How does a binder grip a surface where greasy side chains sit among hydroxyls, exposed backbone and charges? Covering the nonpolar parts is useful, but any polar group covered along the way gives up water and needs a new partner. That is the problem posed by our target, a blue (type 1) copper domain-containing protein from Sphingomonadales.

Here is the target: MADAQVVEVELSNFDFTPSTIRLDADKAYALHIVNTASGGHDFTAPEFFAASRVAPEDVASVRDGQVELGGGQTATIHLVPSAGTFSLICTHTGHALLGMKGTIVVS

And here is the starting nanobody: EVKLVESGGGLVQPGGSLRLSCAASGSISSFLLVGWYRQTPGKQRDLVADINFRGRTDYGDSVKGRFTISRDNTKNTVYLQMNSLKPEDTAVYYCYGMKNKDDEYWGQGTQVTVSS

Computed backbone of the complex, before any changes:
């Protein structure tokens, strides 16, 4: 984990930035998730997290494959992902329908 | 493919109650979001209520305190309890569900009419 590559993801009204997150399979990452909005957002990708080895110290931050962040909050999730293409949405009301969706591609 | 089928709509007097049901042909436990929107003629669909896969609920401002959403994963059904109905609640009510970013499902709608 000391060699983990940092991947930055911004949560805003109403986007993930970047909307396509590209990772290499079986490589260690520090997924740094930042909510820059004043309201709450989440990073919901249950299949991605289930296919990943999440560092034990970060498991509590990923509840049922979701990272919930209040306004201005951040989280860092250390993980090693498995290959696949995974859906990402925010489950806050109306956000996904407004376009708060993304894709995680692990190859 | 999942189908969503609404029921429980009808005609009710102001101040009355109705309970809408949305039955899924597949498992609703796989849905990240389920909920209700409504539409009156000539207007966009408005949020009524939704509930995410972890149980967090939210409501449109005009229905807060009067409507309650719930889900029963064992029956594959989403409910909307509507109390203290007003004429302004008259609309077609649509069930919707989202399994992932690309899989959105809408029911055909059920009419609710609130009139004396």
């Amino acid at each position: 984990m000391a060699d983990a590559q940092v991947v930055e993801v911004e949560l805003s009204n109403f986007d993930f930035t970047p909307s396509t997150i590209r990772l290499d399979a079986d490589k260690a990452y520090a997924l740094h998730i930042v909510n820059t909005a004043s309201g709450g957002h989440d990073f919901t990708a249950p299949e991605f997290f289930a296919a990943s080895r999440v560092a034990p110290e970060d498991v509590a931050s990923v509840r049922d494959g979701q990272v919930e962040l209040g306004g201005g909050q951040t989280a860092t999730i250390h993980l090693v992902p498995s290959a696949g293409t995974f859906s990402l949405i925010c489950t806050h009301t109306g956000h996904a329908l407004l376009g708060m969706k993304g894709t995680i591609v692990v190859s | 493919e999942v189908k969503l089928v609404e029921s429980g709509g009808g005609l009710v007097q102001p101040g009355g109650s109705l309970r809408l049901s949305c039955a899924a042909s597949g498992s609703i436990s796989s849905f990240l979001l389920v909920g209700w929107y409504r539409q009156t003629p000539g207007k966009q669909r408005d949020l009524v209520a939704d509930i995410n896969f972890r149980g967090r609920t939210d409501y449109g401002d005009s229905v807060k305190g009067r409507f309650t959403i719930s889900r029963d994963n064992t029956k594959n059904t989403v409910y909307l309890q509507m109390n203290s109905l007003k004429p302004e609640d008259t609309a077609v009510y649509y069930c919707y569900g989202m399994k992932n970013k690309d899989d959105e499902y809408w029911g055909q709608g059920t009419q609710v009419t609130v009139s004396s």

Numbering runs sequentially along each chain, without an antibody scheme. Nobody has measured binding here; every structure and effect comes from a prediction model.

At the outset, the binder's CDR1 lies against target T44, P46, I89 and T91. CDR2 meets the target's T91–T93 loop and a polar patch around D64, Q66 and E68. CDR3 covers target I89, A96 and L97 and reaches the K101–T103 strand. This design is our first running best.

## Mutant 1: R56S and N100E

Introduce R56S in CDR2 and N100E in CDR3, and what you get is essentially no shift in predicted binding. Binder R56 forms salt bridges with target D42 and E68 and hydrogen bonds to T91; serine keeps none of this. Binder E100 gains a hydrogen bond to target S87, and binder D102 pairs with target K101, while binder K101 loses its backbone hydrogen bonds. Gains may offset losses, and we keep the starting design.

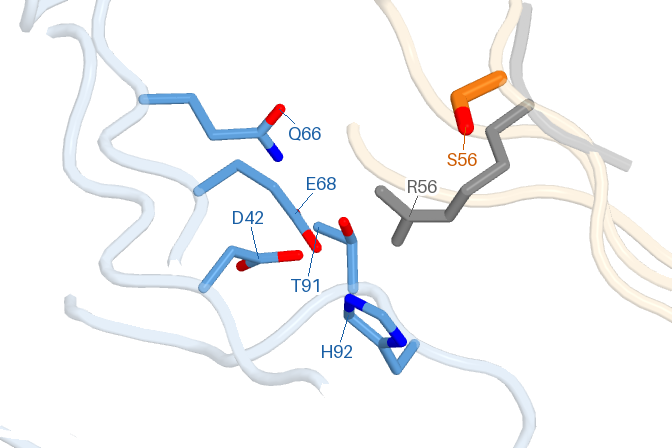
R56S near target D42, E68 and T91, with the old side chain gray, the new one orange and target residues blue. The close-ups each come from a single predicted structure, whose polar contacts are dashed; a bond that most other predictions lack is treated as absent in the text.

## Mutant 2: F53E and N100S

If F53E and N100S were made, binding would probably be badly compromised. Binder F53 rests against target T44, P46, D64 and Q66, and N100 against S87. The model cannot place the mutant reliably, so we have no new contacts to read. An acid near target D64 is a plausible problem, though the mutations are not separated. Both are dropped.

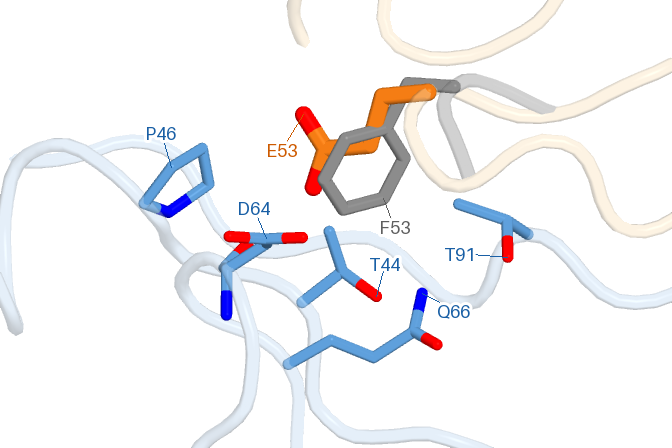
F53E with target T44, P46, D64 and Q66.

## Mutant 3: D50L and M98F

For D50L with M98F, the predicted effect on binding is strongly unfavorable. In CDR2, D50 hydrogen bonds to target T93, which a leucine side chain cannot do. In CDR3, flexible M98 fits against target I89, A96 and L97, where a rigid ring might be awkward. With no trustworthy pose, either could be responsible, and neither stays.

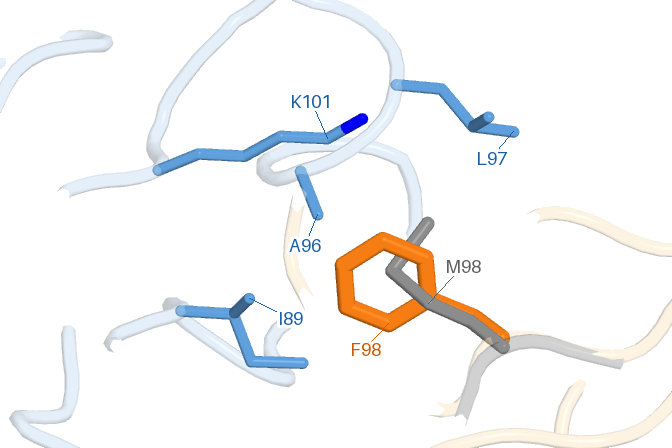
M98F laid onto the earlier design's pose, with target I89, A96 and L97.

## Mutant 4: S30G and F53H

Next come S30G and F53H, and the direction of predicted binding is upward. Binder position 30, in CDR1, makes no lasting contact before or after. H53 gives up phenylalanine's contacts with target T44 and P46, stays against Q66, and adds a hydrogen bond to the D64 backbone. A ring with polar nitrogens plausibly suits this patch, though glycine may contribute through loop shape. This pair becomes the running best.

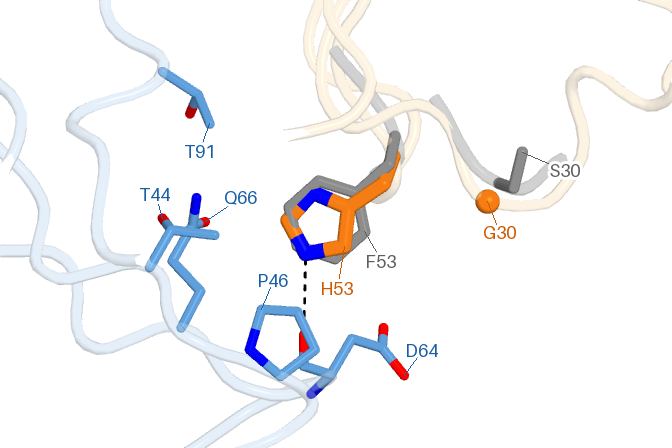
F53H and S30G, with target T44, P46, D64 and Q66.

## Mutant 5: N52T and D58N

The complex bearing N52T and D58N is likely much looser than with the running best. Binder N52 hydrogen bonds to target T91, and D58 to T93. The replacements look conservative, but threonine branches close to the backbone and asparagine removes a charge. The pose becomes too uncertain to say which matters, and we keep neither.

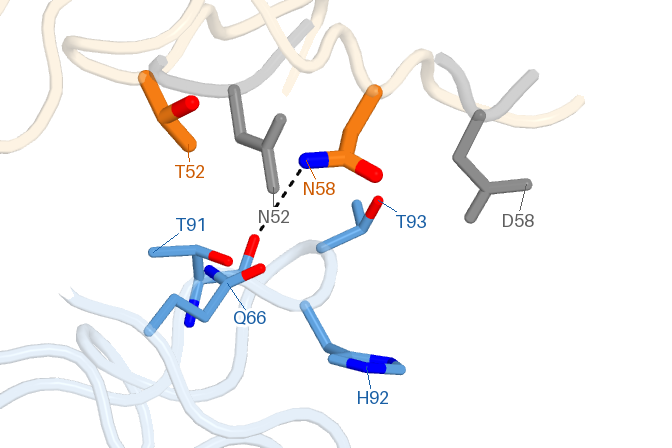
N52T and D58N beside target T91, H92 and T93.

## Mutant 6: L33N

Assess L33N, and the binder is predicted to outperform the running best by a wide margin. In CDR1, L33 simply leans on target T91. Asparagine, similar in size, keeps that contact and adds a hydrogen bond to the T91 backbone. The likely lesson is that a backbone group covered by leucine now has a polar partner. We carry N33 forward.

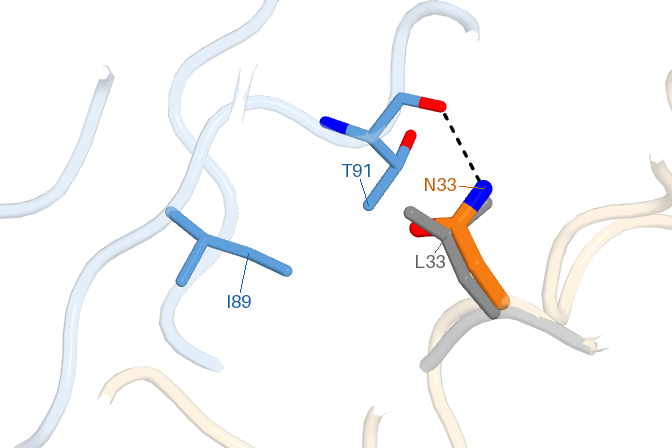
L33N beside target I89 and T91.

## Mutant 7: M98L

Introduce M98L, and predicted binding stays about where it is. Binder M98 spans target I89, A96 and L97, whereas the shorter, branched leucine holds only I89. Apparently an aliphatic side chain can serve here without reaching the whole patch. The running best keeps methionine.

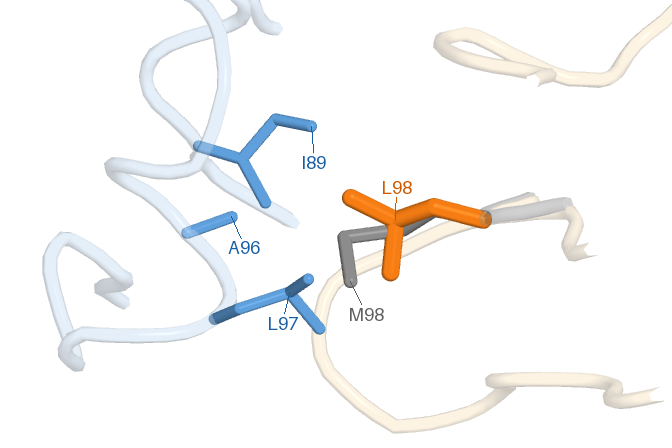
M98L with target I89, A96 and L97.

## Mutant 8: N100F and K101E

With N100F and K101E, binding would probably be severely weakened. Binder N100 only grazes target S87 and I89; F100 lies against E47 and makes a backbone hydrogen bond to S87. Binder K101 has been bonding through its backbone to target S87 and K101, and lying along G102 and T103. E101 loses all that and sits near target E47. Lost strand contacts and repulsion could explain the result, though phenylalanine may share the blame. Both are discarded.

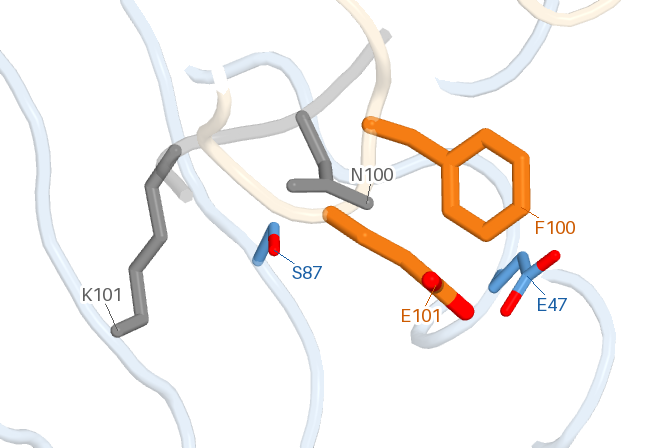
N100F and K101E, with the old binder laid onto the new pose, near target E47 and S87.

## Mutant 9: R56D

For R56D, the computed effect on binding is unfavorable. The binder's salt bridges to target D42 and E68 disappear, and aspartate just brushes Q66. Remember that serine was tolerated here, albeit alongside N100E in an earlier design. So the cost may come more from facing acids with an acid than from losing arginine. R56 stays.

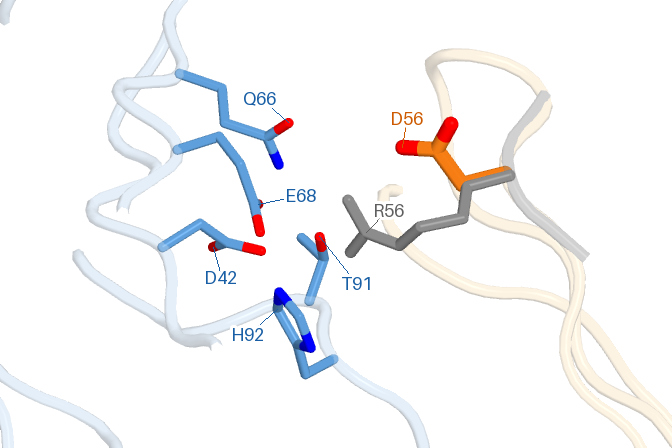
R56D with target D42, Q66 and E68.

## Mutant 10: L32K and H53F

Now take L32K and H53F: predicted binding moves downward. Binder L32 covers target T44, P46 and I89; lysine loses T44 but reaches T91 and forms a salt bridge with E47. Restoring F53 removes the hydrogen bond to the target D64 backbone. The new salt bridge does not rescue the pair, and we leave both behind.

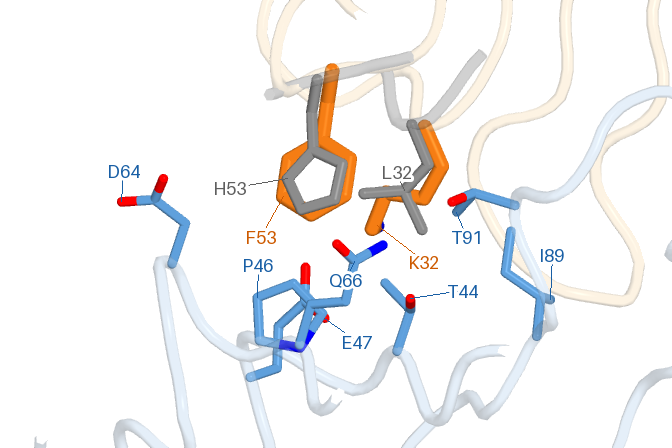
L32K and H53F with target T44, P46, E47, D64 and I89.

## Mutant 11: N100H

The complex bearing N100H is likely looser than with the running best. Where asparagine makes only glancing contact, histidine rests on target S87 and hydrogen bonds to E47. But its neighbor, binder K101, loses its packing against target S87 and T103. The new bond may come at that neighbor's expense, so N100 remains.

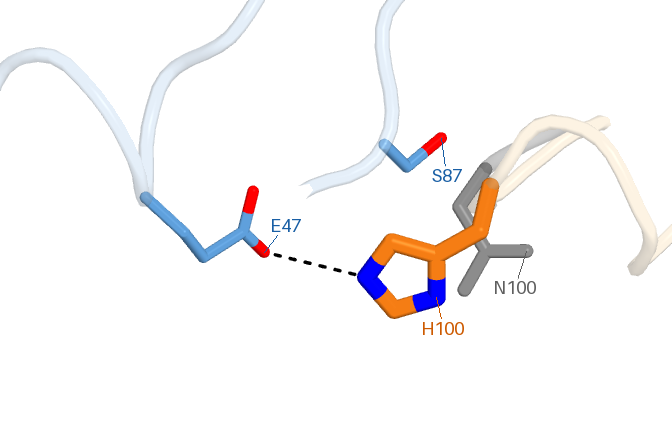
N100H with target E47 and S87.

## Mutant 12: M98H

Assessed with M98H, the binder is expected to fall far short of the running best. Histidine keeps target A96 but loses I89 and L97. Since leucine was tolerated while also shedding contacts, the likelier trouble is a rigid, polar ring on a nonpolar patch. Methionine stays.

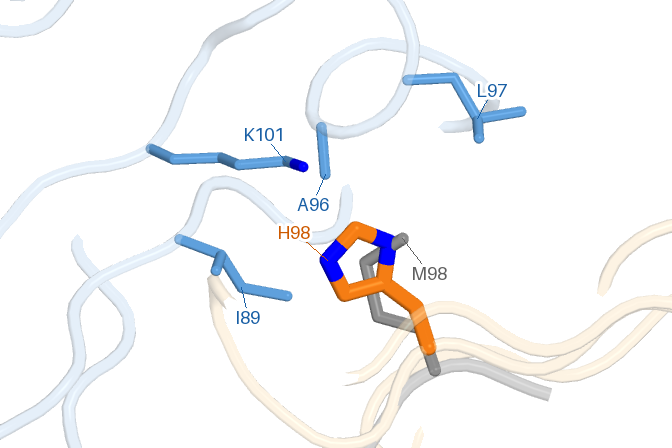
M98H with target I89, A96 and L97.

## Mutant 13: T57I and D58G

Introduce T57I and D58G in CDR2, and you get an improvement in predicted binding. Binder T57 has no stable contact, and D58 hydrogen bonds to target T93. That bond goes, and both new residues merely skim T93, while binder E104 gains contact with target L97. The contacts do not really explain the gain. Both mutations enter the running best.

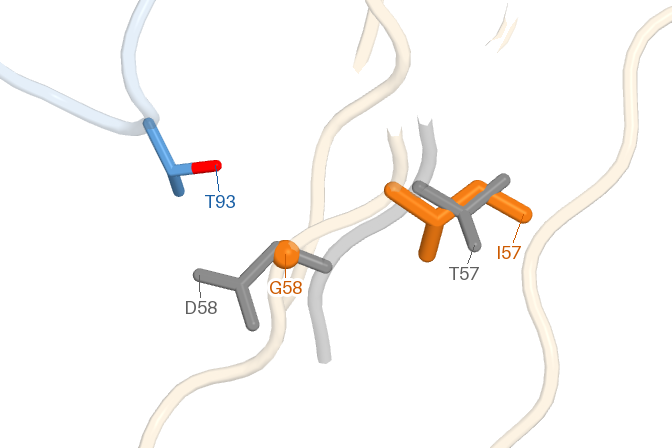
T57I and D58G near target T93.

## Mutant 14: H53K

If H53K were made, binding would probably suffer greatly. You might expect lysine to welcome target D64, but it settles on no partner, losing histidine's backbone hydrogen bond and its contacts with D64 and Q66. This suggests that a well-seated ring matters more here than complementary charge. We keep H53.

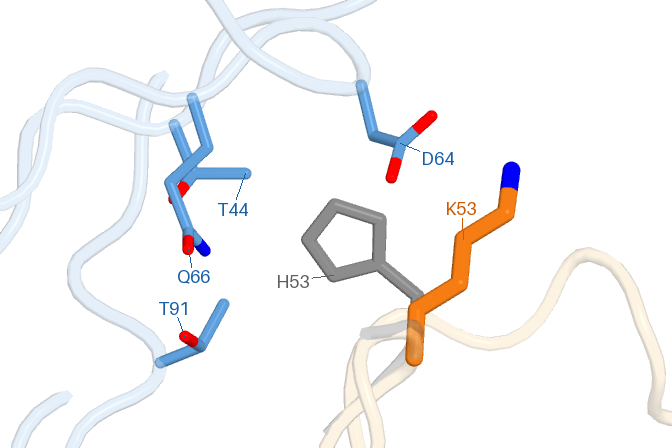
H53K with target D64 and Q66.

## Mutant 15: N33H and D50N

For N33H with D50N, the modelled effect on binding is heavily unfavorable. Binder N33 bonds to the target T91 backbone, and D50 to T93, so both mutations disturb the hold on one loop. No dependable pose emerges to tell their effects apart, and neither is kept.

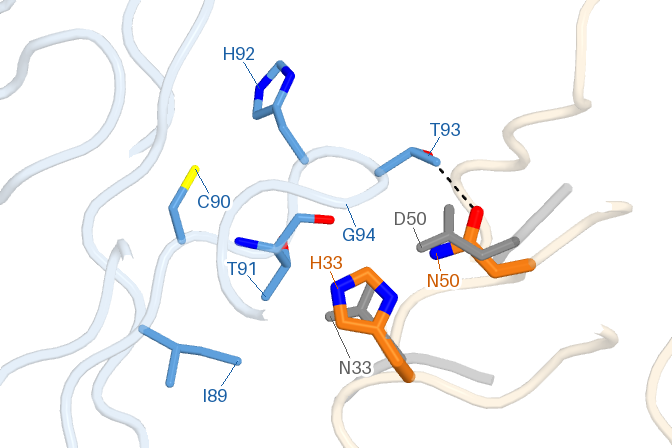
N33H and D50N beside target T91, H92 and T93.

## Mutant 16: L32T and N33H

With L32T and N33H, predicted binding heads sharply downward. The smaller T32 keeps target I89 but loses T44 and P46. H33 loses the T91 backbone bond and only brushes the surface, perhaps because its ring cannot adopt asparagine's geometry. Binder M98 and E104 also let go of target L97. The running best stands.

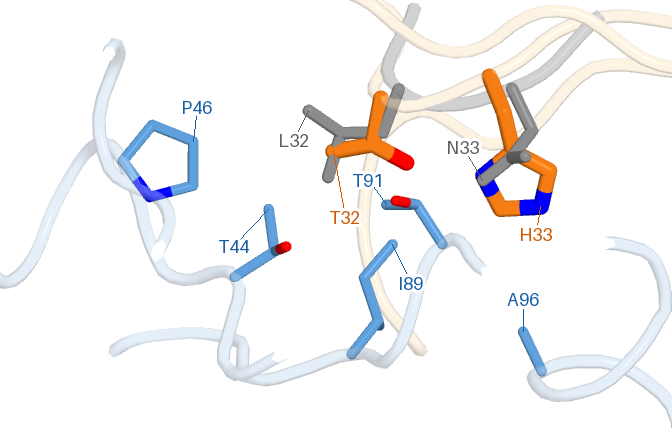
L32T and N33H with target T44, P46, I89 and T91.

## Mutant 17: L32M and N100Q

The complex bearing L32M and N100Q is likely looser than with the running best. Binder M32 retains target P46 and I89 but misses T44. Q100 touches target S87 as asparagine does, yet binder K101 loses its backbone bond to target K101 and its contact with T103. Either loss could matter, and we adopt neither mutation.

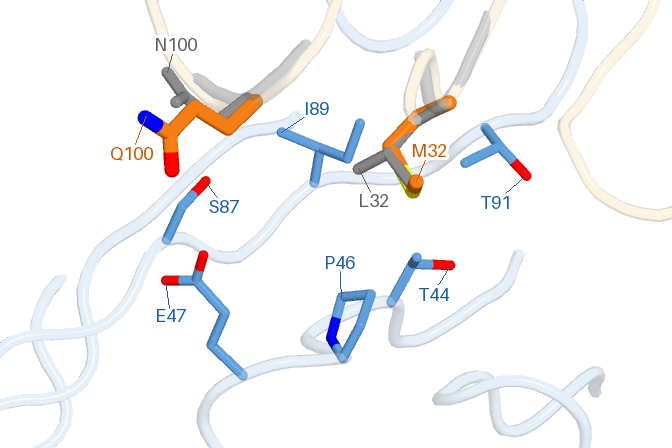
L32M and N100Q with target T44, P46, S87 and I89.

## Mutant 18: N33S and R54M

Assess N33S with R54M, and the binder is predicted to underperform the running best. Serine, probably too short, no longer holds target T91. Methionine still lies against target R63 and D64, removing arginine's like-charge encounter with the former but also its salt bridge to the latter. We cannot apportion the loss, and keep neither.

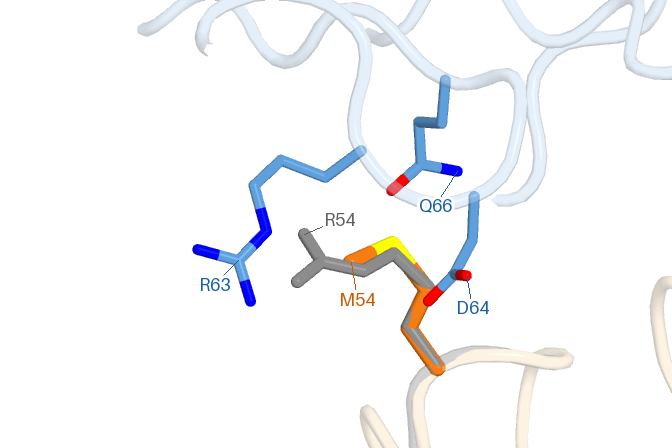
R54M with target R63, D64 and Q66.

## What this target wants

The overall best is mutant 13, which carries S30G, L33N, F53H, T57I and D58G. It is predicted to bind far better than the start, with a confidently modelled interface.

Its sequence is: EVKLVESGGGLVQPGGSLRLSCAASGSISGFLNVGWYRQTPGKQRDLVADINHRGRIGYGDSVKGRFTISRDNTKNTVYLQMNSLKPEDTAVYYCYGMKNKDDEYWGQGTQVTVSS

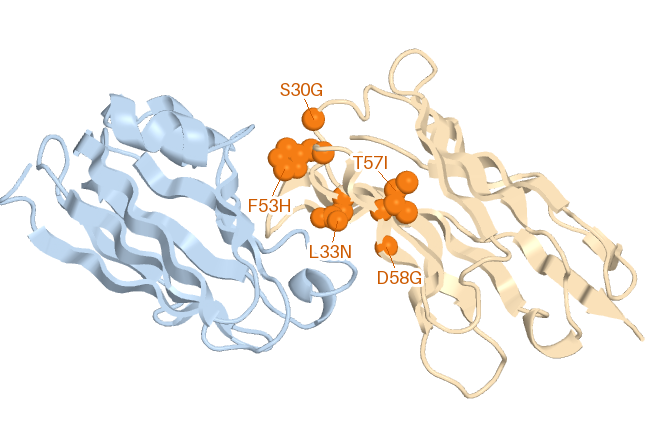
The final complex, with the target pale blue, the binder pale orange and side chains that differ from the start as orange spheres.

The predictions favor compact polar groups that pair with the target's backbone: binder N33 at T91, the clearest single gain, and H53 at D64. Binder D50 and N52 hydrogen bond to target T93 and T91, although neither is tested alone. The hydrogen bond from binder position 58 appears dispensable, at least with I57 alongside.

On the nonpolar surface, they favor aliphatic side chains: binder L32 over target T44, P46 and I89, and methionine or leucine at binder 98. They also favor leaving binder K101 seated along the target's K101–T103 strand, with N100 beside it.

They disfavor an acid at binder 56, lysine at 53 and histidine at 98 or 100. On evidence from paired mutations only, they also warn against acids at 53 and 101 and histidine at 33. Above all, judge a new hydrogen bond or salt bridge together with what its neighbors lose.